The target is the cell division protein BolA from Gammaproteobacteria: MESTQIAALLESAFPDCRISVEGGDGKFMVTAVGDAFDGLNAVKRQQAVYRVLNGHISSGAIHAVTMRLSTPAEQASSSS

The starting binder is an antibody Fv: VH: QVQLVQSGAEVKKPGSSVKVSCKASGYTLSNDPVSWVRQAPGQGLEYLGIIGPFELITNYNEKFKGRVTITADKSTSTAYMELSSLRSEDTAVYYCAREYPQNPGNANGTNVWGQGTMVTVSS VL: DVVMTQSPLSLPVTLGQPASISCRSSQSSLLFLDIDELYWFQQRPGQSPRRLIYEASNRDSGVPDRFSGSGSGTDFTLKISRVEAEDVGVYYCMQDGEDGVTFGQGTKLEIK

In silico complex, binder last:
């Protein structure tokens, strides 16, 4: 499974988020920025992404996923 | 067949700690979230917390923050729940569960509960 | 904190008859992607809980067709179309929302 396929799935599921996916060989990093994460703790944010990808994780097409999930406000606060 | 097998019953004194194990068999635990729930005798279910897949990020019920620690060991497919500063009201059966099976057509995604671990806190 | 209120708390039912259990939340579950984070569990006497329904209306694998979930927002219902002897136990709803996970008080289903 390729990073572009994962990005397409996530963009379809989270149309108001800015999505970036890197990686290959079943190991990927997902970066997502959107107001949809406002009010969610880190585990809830991961669960939202996991719900979209679960079928591919269960089938073995995805072996590992690292996630960087934030709101636009949180991302602006981290810039220096 | 995916199974969650928990450690045996424990009798503890007030003020001590207990660590309950939950071993997955059939598949690797690190790919699925594991949650912990308890049930006092004759009472309903109470959520303790969860450990997420891959990065093993945790979230705890506010009631137990500071006393509960949930961990996992990918190499042994085992999750752990430790509860400290035990009191008599912590007497309960403690369950682990895979909380997000999310794909009903996938056997690896089926919701699975451990058999429960009785923890008795008495003087 | 979200309070989950089940009704009734005790449900005696004649074999072969329908049963209905209500679950009301004090506030809507987090509806990320417009999904109700509402779940139903069955606990038979002396057994671990078993999930029956996820996301308000979806049956888990291996759950008989006689179980169905419905509702949205704050009001949810679990129905058993024809109660069988093996359905005896306690039923719990659970929400998984912004303020964390909470269970209803449980509904004890018994055969009269």
């Amino acid at each position: 499974m390729e990073s572009t396929q994962i990005a397409a799935l996530l963009e379809s599921a989270f149309p108001d988020c800015r999505i970036s996916v890197e990686g290959g060989d079943g190991k990927f990093m997902v970066t997502a920025v959107g107001d949809a994460f406002d009010g969610l703790n880190a585990v809830k944010r991961q669960q939202a992404v996991y719900r979209v990808l679960n079928g591919h994780i269960s089938s073995g097409a995805i072996h590992a996923v690292t996630m960087r999930l934030s709101t636009p406000a949180e991302q602006a606060s981290s810039s220096s | 067949q995916v199974q969650l097998v928990q450690s045996g019953a424990e009798v503890k004194k007030p003020g001590s700690s207990v660590k309950v194990s939950c071993k997955a068999s059939g598949y690797t635990l690190s790919n699925d979230p594991v949650s912990w729930v308890r049930q006092a005798p004759g009472q309903g279910l109470e959520y303790l917390g969860i450990i997420g897949p891959f990065e093993l990020i945790t979230n705890y019920n506010e009631k137990f923050k500071g006393r509960v620690t949930i961990t996992a060991d990918k190499s042994t497919s085992t999750a752990y729940m430790e509860l400290s500063s035990l009191r008599s009201e912590d007497t309960a059966v403690y369950y682990c569960a895979r909380e997000y099976p999310q794909n009903p057509g996938n056997a690896n995604g089926t919701n699975v509960w451990g058999q429960g671990t009785m923890v008795t806190v008495s003087s | 904190d979200v309070v989950m209120t089940q009704s009734p708390l005790s449900l005696p039912v004649t074999l072969g008859q329908p049963a209905s259990i209500s679950c009301r939340s004090s506030q809507s579950s987090l509806l990320f992607l417009d999904i109700d984070e509402l779940y139903w569990f069955q606990q038979r006497p002396g057994q671990s809980p078993r999930r029956l329904i996820y996301e308000a209306s979806n049956r888990d694998s291996g759950v008989p067709d006689r179980f169905s979930g419905s509702g949205s927002g704050t009001d949810f219902t679990l129905k058993i179309s024809r109660v069988e002897a093996e359905d005896v136990g306690v039923y719990y709803c659970m929400q998984d929302g912004e303020d964390g996970v909470t269970f209803g008080q449980g509904t004890k289903l018994e055969i009269k």

Residues are numbered sequentially along each chain, rather than by an antibody convention, and binder residues are labelled heavy or light. All structures and binding effects here are computed, and none has been measured.

The site is largely helical, with adjoining loops and a strand. Heavy CDR-H2 lies against target Val43, Gln46 and Tyr50 and reaches the strand at target Ala64 to Thr66. CDR-H1 also meets target Tyr50, while CDR-H3 meets target Gln47 and Asn54. The light chain covers a hydrophobic patch around target Phe14 and sets acidic side chains against target Lys44 and Arg51. Each variant is made from the best design so far, called the parent, and compared with it.

Variant 1 is light Glu37→Asp/Asp96→Glu. In the parent, light Glu37 forms a salt bridge with target Arg51, and light Asp96 holds target Lys44 through a salt bridge and a backbone hydrogen bond. Predicted affinity decreases. No reliable pose emerges, so the new contacts are unknown. Both charges are conserved, which suggests that side-chain length matters at one or both positions.

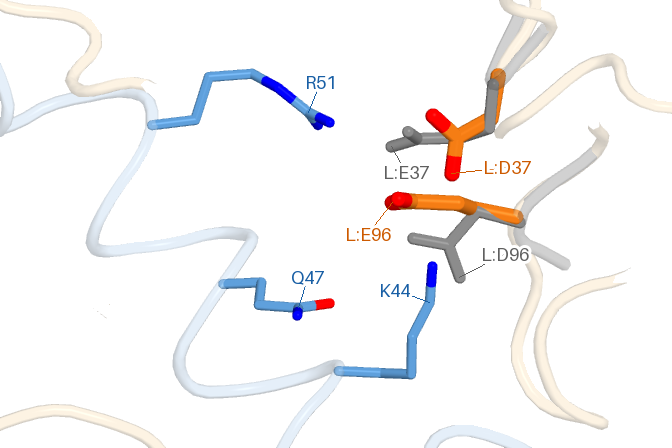
Light Glu37→Asp/Asp96→Glu is laid onto the parent's pose, with old side chains in gray, new ones in orange, and target Lys44, Gln47 and Arg51 in blue. Each close-up shows one of several predicted models, with close polar atoms joined by dashes; the text follows the consensus of the predictions, so the two can differ.

Variant 2 is light Leu30→Trp/Asp96→Gln. The leucine has no stable contact with the target, whereas the aspartate pairs with target Lys44. The predicted effect is negative, and the binding geometry is uncertain. Neutral glutamine cannot form a salt bridge, which may explain the loss, although the bulky tryptophan could also contribute.

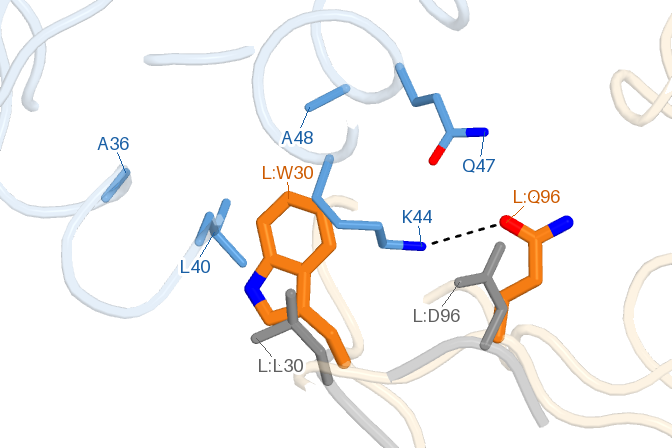
Light Leu30→Trp/Asp96→Gln is shown with target Ala36, Leu40 and Lys44.

Variant 3 changes CDR-H2 with heavy Pro53→Ala/Phe54→Asn. Both original residues rest against target Tyr50, and the phenylalanine also contacts target Ile57, His63, Ala64 and Val65. Predicted affinity falls, and the complex cannot be placed with confidence. A small polar amide is probably a poor substitute for a ring in this largely hydrophobic pocket, and removing proline may loosen the loop.

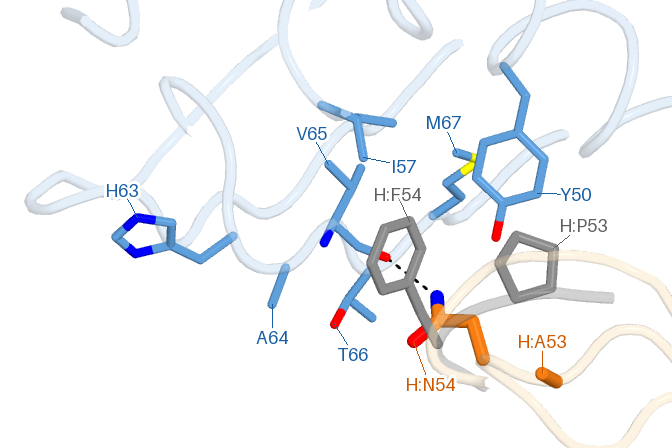
Heavy Pro53→Ala/Phe54→Asn appears beside target Tyr50, Ile57 and His63 to Met67.

Variant 4 combines heavy Phe54→Tyr/light Glu37→Ala, altering the ring in that pocket and an acidic partner of target Arg51. The predicted effect is negative. With no dependable pose, two explanations remain open: the pocket may accommodate a hydroxyl poorly, or removing the carboxylate may be costly.

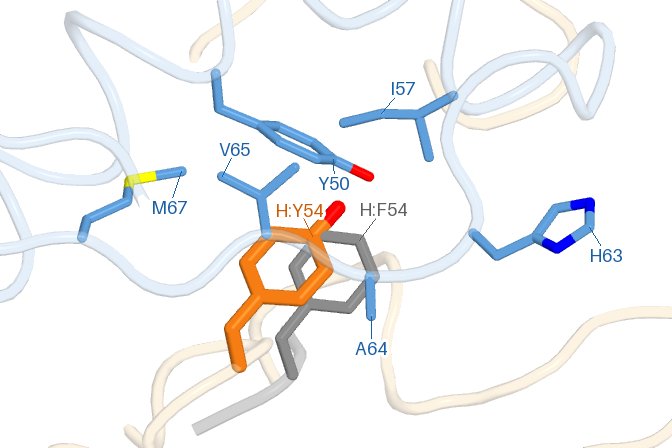
Heavy Phe54→Tyr is shown among target Tyr50, Ile57, His63 and Val65.

Variant 5 is heavy Phe54→Met/Glu55→Met. Next to the pocket-filling phenylalanine, heavy Glu55 hydrogen bonds to target Gln46 and leans on target Thr66. Predicted affinity decreases, and the new contacts cannot be assigned. Methionine is hydrophobic, but it offers neither a flat, rigid ring nor a carboxylate, and either absence could matter.

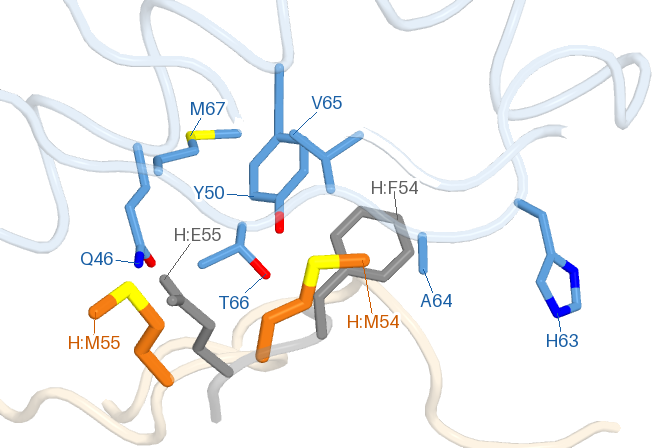
Heavy Phe54→Met/Glu55→Met is drawn with target Gln46, Tyr50, Val65 and Thr66.

Variant 6 carries heavy Phe54→Asn/light Ile35→Leu. The phenylalanine occupies the pocket beside target Tyr50, and the isoleucine lies against target Arg51. The predicted effect is negative, with no trustworthy pose. The recurring loss when heavy Phe54 changes points to that ring, though a second mutation accompanies it each time.

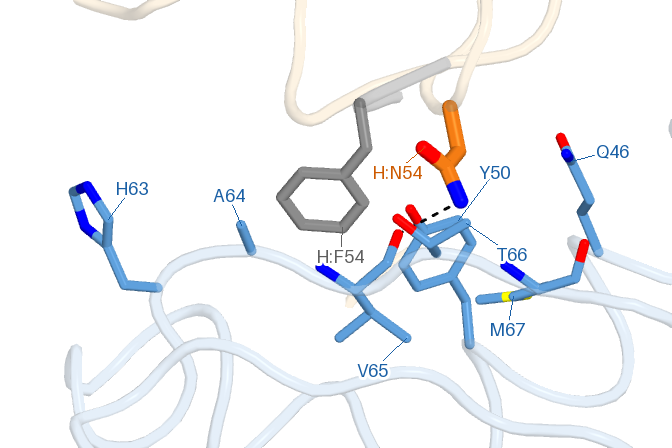
Heavy Phe54→Asn is shown near target Gln46, Tyr50 and His63 to Met67.

Variant 7 is heavy Thr58→Phe/Asn108→Leu. The threonine only grazes target Val43, and the asparagine, in CDR-H3, makes no lasting contact. Predicted affinity drops. The pose is uncertain, and the parent's contacts do not explain the result.

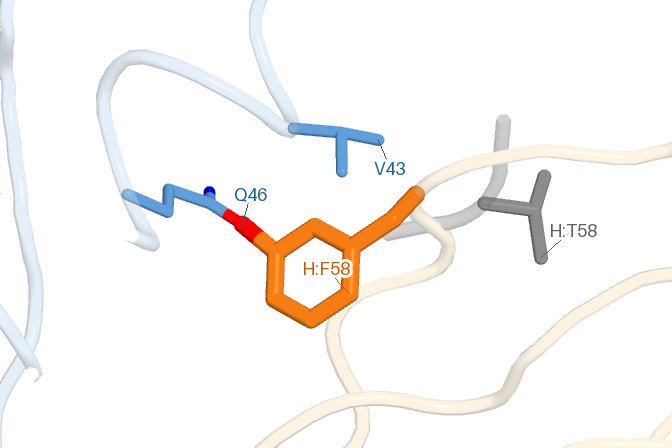
Heavy Thr58→Phe appears with target Val43 and Gln46.

Variant 8 is heavy Tyr100→Asp/light Gly97→Ala. The tyrosine lies against target Gln47 and hydrogen bonds to it, while the glycine brushes target Lys44. The predicted effect is about neutral, so the parent stays. Heavy Asp100 has no stable contact, and light Ala97 remains marginal. Heavy Ala107 now meets target Gln47 and makes a backbone hydrogen bond, perhaps compensating for the tyrosine. Light Asp96 loses its backbone hydrogen bond to target Lys44.

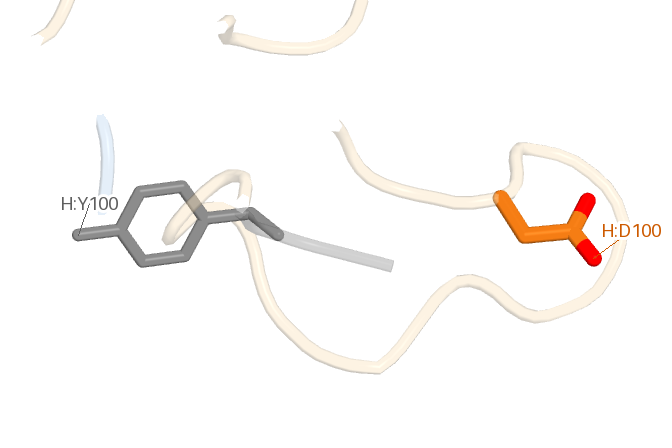
Heavy Tyr100→Asp is shown with the parent laid onto the new pose and no target residue close enough to draw.

Variant 9 alters CDR-H3 through heavy Gln102→Thr/Asn106→Tyr. The glutamine touches target Asn54, and the asparagine has no steady partner. Predicted affinity is essentially unchanged, and neither mutation is kept. Heavy Thr102 loses the contact, heavy Tyr106 only skims target Arg51 and Asn54, and heavy Tyr100 loses its hydrogen bond to target Gln47. The lost interactions appear to contribute little.

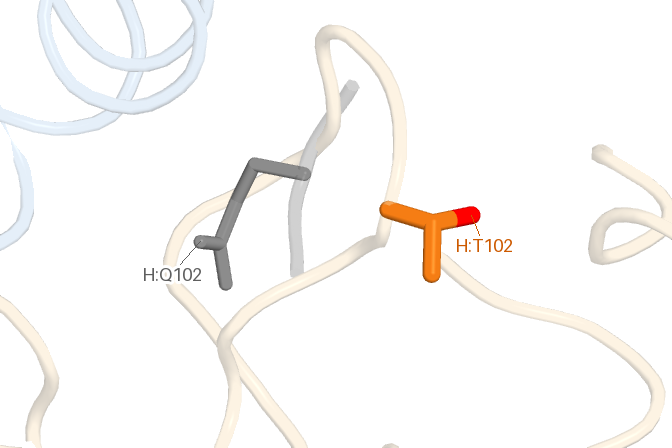
Heavy Gln102→Thr is shown with the parent overlaid on the new pose and no target residue within drawing range.

Variant 10 changes CDR-H1 with heavy Ser30→Ile/Pro33→Phe. The serine makes no stable contact, and the proline touches target Tyr50. Predicted affinity increases greatly, and this variant becomes the parent. Heavy Phe33 spreads across target Val43, Gln46, Gln47 and Tyr50, while heavy Ile30 still has no steady partner. Heavy Ile57 gains contact with target Ala42, and heavy Tyr100 loses its hydrogen bond to target Gln47. The ring probably supplies the gain by covering successive turns of the helix, although the two mutations are not tested separately.

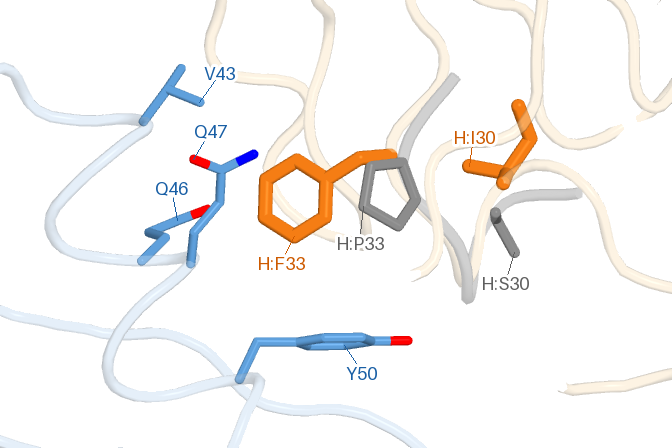
Heavy Ser30→Ile/Pro33→Phe is drawn with target Val43, Gln46, Gln47 and Tyr50.

Variant 11 is heavy Ile50→Tyr/light Glu55→Leu. The isoleucine contacts target Val43, and the glutamate, in CDR-L2, forms a salt bridge with target Arg51. The predicted effect is strongly negative. Heavy Tyr50 still meets target Val43, but light Leu55 hardly reaches the arginine. CDR-H3 gains backbone hydrogen bonds, while heavy Ile57 loses target Ala42. The missing charge pair is a likely cause, and crowding by the larger tyrosine may add to it.

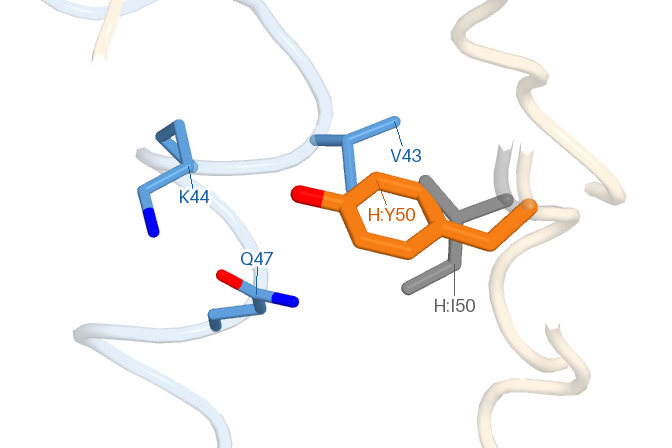
Heavy Ile50→Tyr appears beside target Val43, Lys44 and Gln47.

Variant 12 is heavy Pro53→Tyr/Gln102→Tyr. The proline rests on target Tyr50. In this parent, the glutamine contacts target Arg51 and Asn54 and hydrogen bonds to the arginine's backbone. Predicted affinity decreases. Heavy Tyr53 finds no stable contact, and heavy Tyr102 keeps only the packing against target Arg51. Despite some new packing elsewhere, heavy Phe54 loses target Ile57 and His63, suggesting that the proline helps position the neighbouring ring.

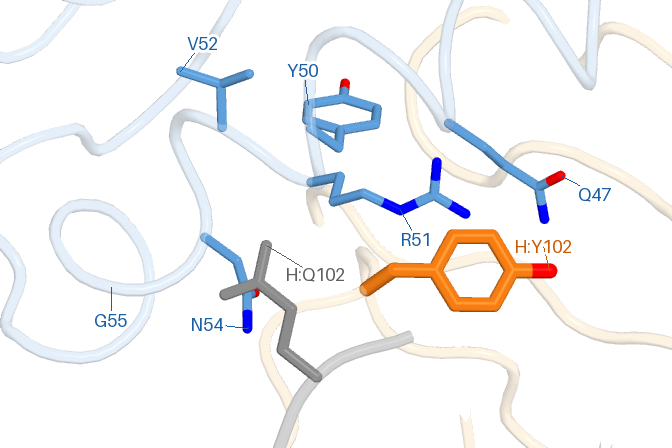
Heavy Gln102→Tyr is shown with target Tyr50, Arg51 and Asn54.

Variant 13 carries light Phe32→Tyr/Gly97→Asp. Here the phenylalanine contacts target Phe14 and Ala36, and the glycine sits at the fringe of target Lys44. The predicted effect is roughly neutral, and the parent is retained. Light Tyr32 keeps only target Ala36, and light Asp97 scarcely engages the lysine. The patch seems tolerant, and the added charge forms no salt bridge despite having a potential partner nearby.

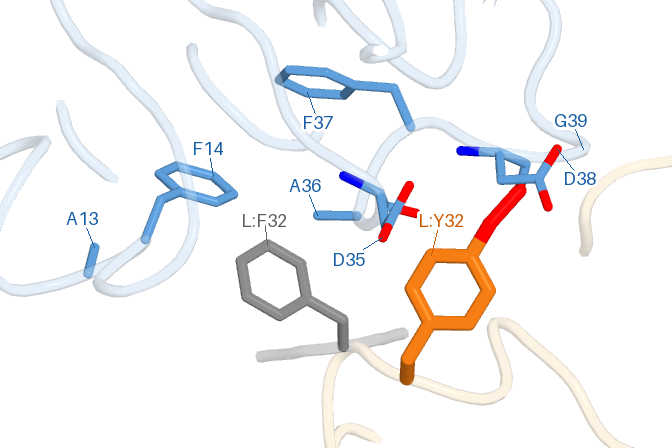
Light Phe32→Tyr is drawn with target Phe14, Ala36 and Phe37.

Variant 14 is heavy Val34→Ile/Pro101→Ile. The valine has no steady target contact, and the proline lies against target Arg51. The predicted effect is positive, and both mutations pass into the new parent. Heavy Ile101 contacts target Gln47 and Arg51 and makes a backbone hydrogen bond to target Asn54, while heavy Ile34 stays off the interface. Target Arg51 loses its packing with heavy Gln102 and its salt bridge with light Glu37, so that bridge appears dispensable here. Replacing proline plausibly lets CDR-H3 fit the helix more closely, though heavy Ile34 may help indirectly.

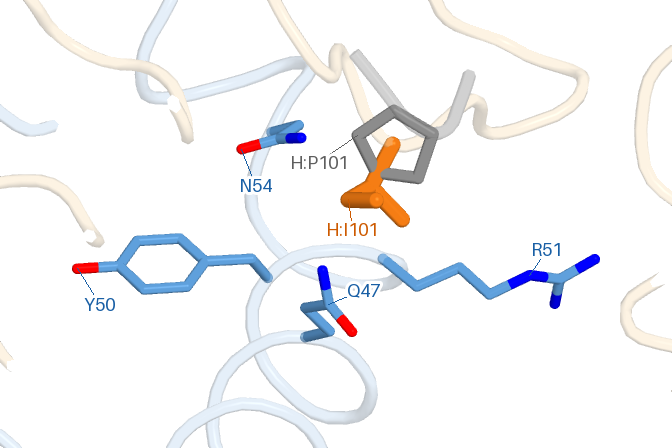
Heavy Pro101→Ile appears with target Gln47, Tyr50, Arg51 and Asn54.

Variant 15 combines heavy Phe54→Tyr/light Glu98→Pro. The phenylalanine sits among target Tyr50, Ile57, His63, Ala64 and Val65, while the glutamate only brushes target Gly39. Predicted affinity falls. Heavy Tyr54 gains a hydrogen bond to the backbone of target His63 but loses target Ile57 and Val65. Light Pro98 has no stable contact, and the light Glu37 salt bridge returns. The new hydrogen bond probably fails to repay the lost hydrophobic packing, although proline could also disturb CDR-L3.

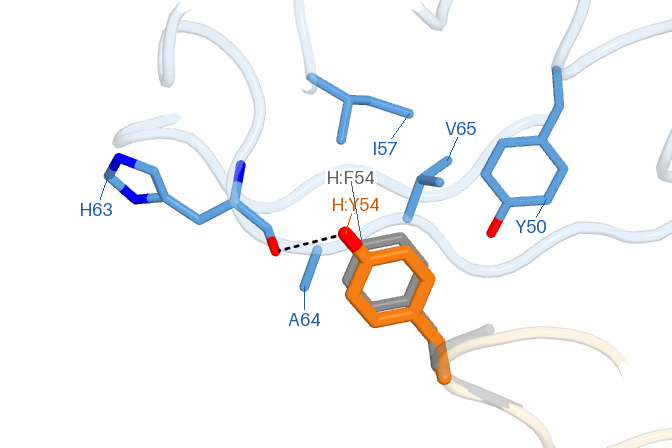
Heavy Phe54→Tyr is shown with target Tyr50, Ile57, His63, Ala64 and Val65.

Variant 16 is heavy Glu55→Arg/Tyr100→Leu. In this parent, the glutamate hydrogen bonds to target Gln46 and the backbone of target Met67, and it touches target Thr66. The tyrosine rests on target Asn54. Predicted affinity decreases sharply. Neither new residue holds a contact, and heavy Phe54 shifts from target Tyr50, Ile57 and His63 toward target Gln46, Thr66 and Met67. Arginine cannot accept hydrogen bonds as a carboxylate does, so the loop has probably lost an anchor.

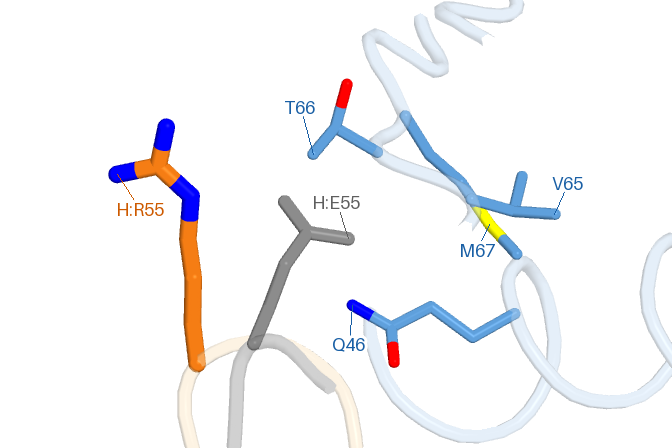
Heavy Glu55→Arg is drawn beside target Gln46, Val65, Thr66 and Met67.

Variant 17 is heavy Asn106→Tyr/light Phe32→Met. The asparagine grazes target Asn54, Gly55 and Ser58, and the phenylalanine now covers target Phe14, Ala36, Phe37, Leu40 and Ala48. Predicted affinity holds about level, so the parent stays. Light Met32 covers the same residues, heavy Tyr106 rests on target Gly55, and light Asp96 adds packing against target Lys44. The hydrophobic patch apparently does not require an aromatic ring.

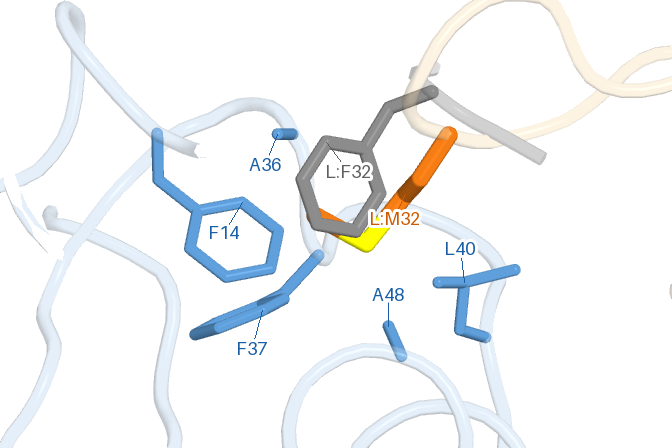
Light Phe32→Met is shown among target Phe14, Ala36, Phe37, Leu40 and Ala48.

Variant 18 carries heavy Glu55→Gly/light Ile35→Tyr. The glutamate engages target Gln46, Thr66 and Met67, and the isoleucine contacts target Arg51. The predicted effect is large and negative. Light Tyr35 keeps the arginine contact, and light Glu37 regains its salt bridge. Heavy Gly55, however, has no steady partner, and heavy Phe54 again loses target Ile57 and His63. The resemblance to variant 16 supports the inference that heavy Glu55 both grips the target and seats the adjacent ring.

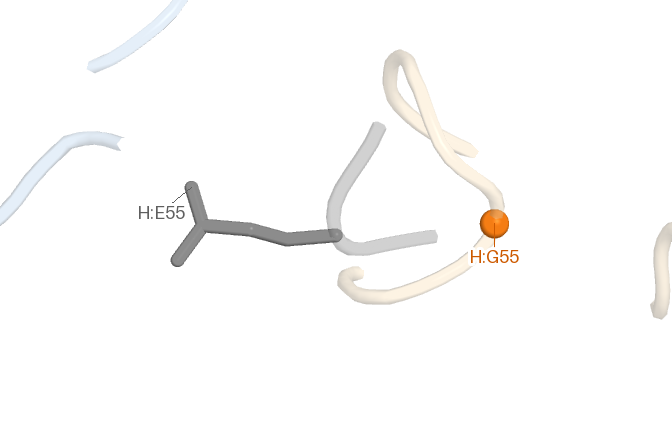
Heavy Glu55→Gly is shown with the parent laid onto the new pose and no target residue near enough to draw.

The best design overall is variant 14, which carries heavy Ser30→Ile/Pro33→Phe/Val34→Ile/Pro101→Ile and an unchanged light chain. Its predicted affinity is far above that of the start, and its interface is modelled with confidence.

Its sequence is: VH: QVQLVQSGAEVKKPGSSVKVSCKASGYTLINDFISWVRQAPGQGLEYLGIIGPFELITNYNEKFKGRVTITADKSTSTAYMELSSLRSEDTAVYYCAREYIQNPGNANGTNVWGQGTMVTVSS VL: DVVMTQSPLSLPVTLGQPASISCRSSQSSLLFLDIDELYWFQQRPGQSPRRLIYEASNRDSGVPDRFSGSGSGTDFTLKISRVEAEDVGVYYCMQDGEDGVTFGQGTKLEIK

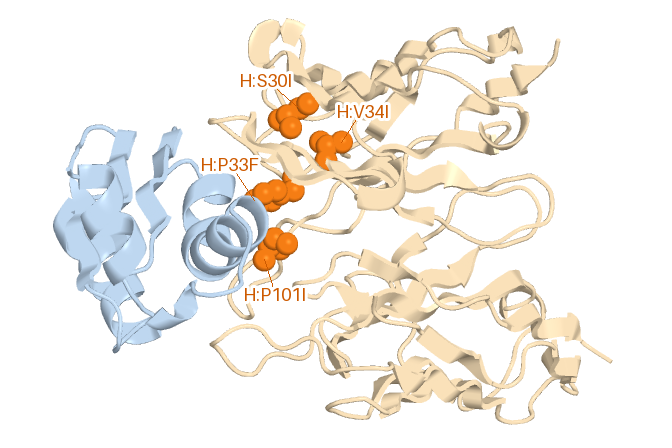
The final complex shows the target in pale blue and the binder in pale orange, with side chains that differ from the start as orange spheres.

The predictions favor a binder that covers the helical face of BolA with hydrophobic side chains and holds them in place with specific polar contacts. Because the mutations come in pairs, each residue's role is an inference. An aromatic ring at heavy position 33 suits the surface from target Val43 to Tyr50, and isoleucine at heavy position 101 suits target Gln47 and Arg51. In CDR-H2, the favored arrangement is heavy Pro53 to shape the loop, heavy Phe54 to fill the pocket beside target Tyr50, and heavy Glu55 to hydrogen bond with target Gln46 and the Met67 backbone.

On the light chain, the predictions favor keeping acidic Glu55 and Asp96 opposite target Arg51 and Lys44, respectively. Light position 32 accepts phenylalanine, tyrosine or methionine at the hydrophobic patch, while changes at light 97 and heavy 106 bring no evident gain. The changes to avoid are removing the carboxylate at heavy 55, light 55 or light 96, replacing heavy Pro53, and exchanging heavy Phe54 for a more polar or flexible side chain, even one that offers a new hydrogen bond.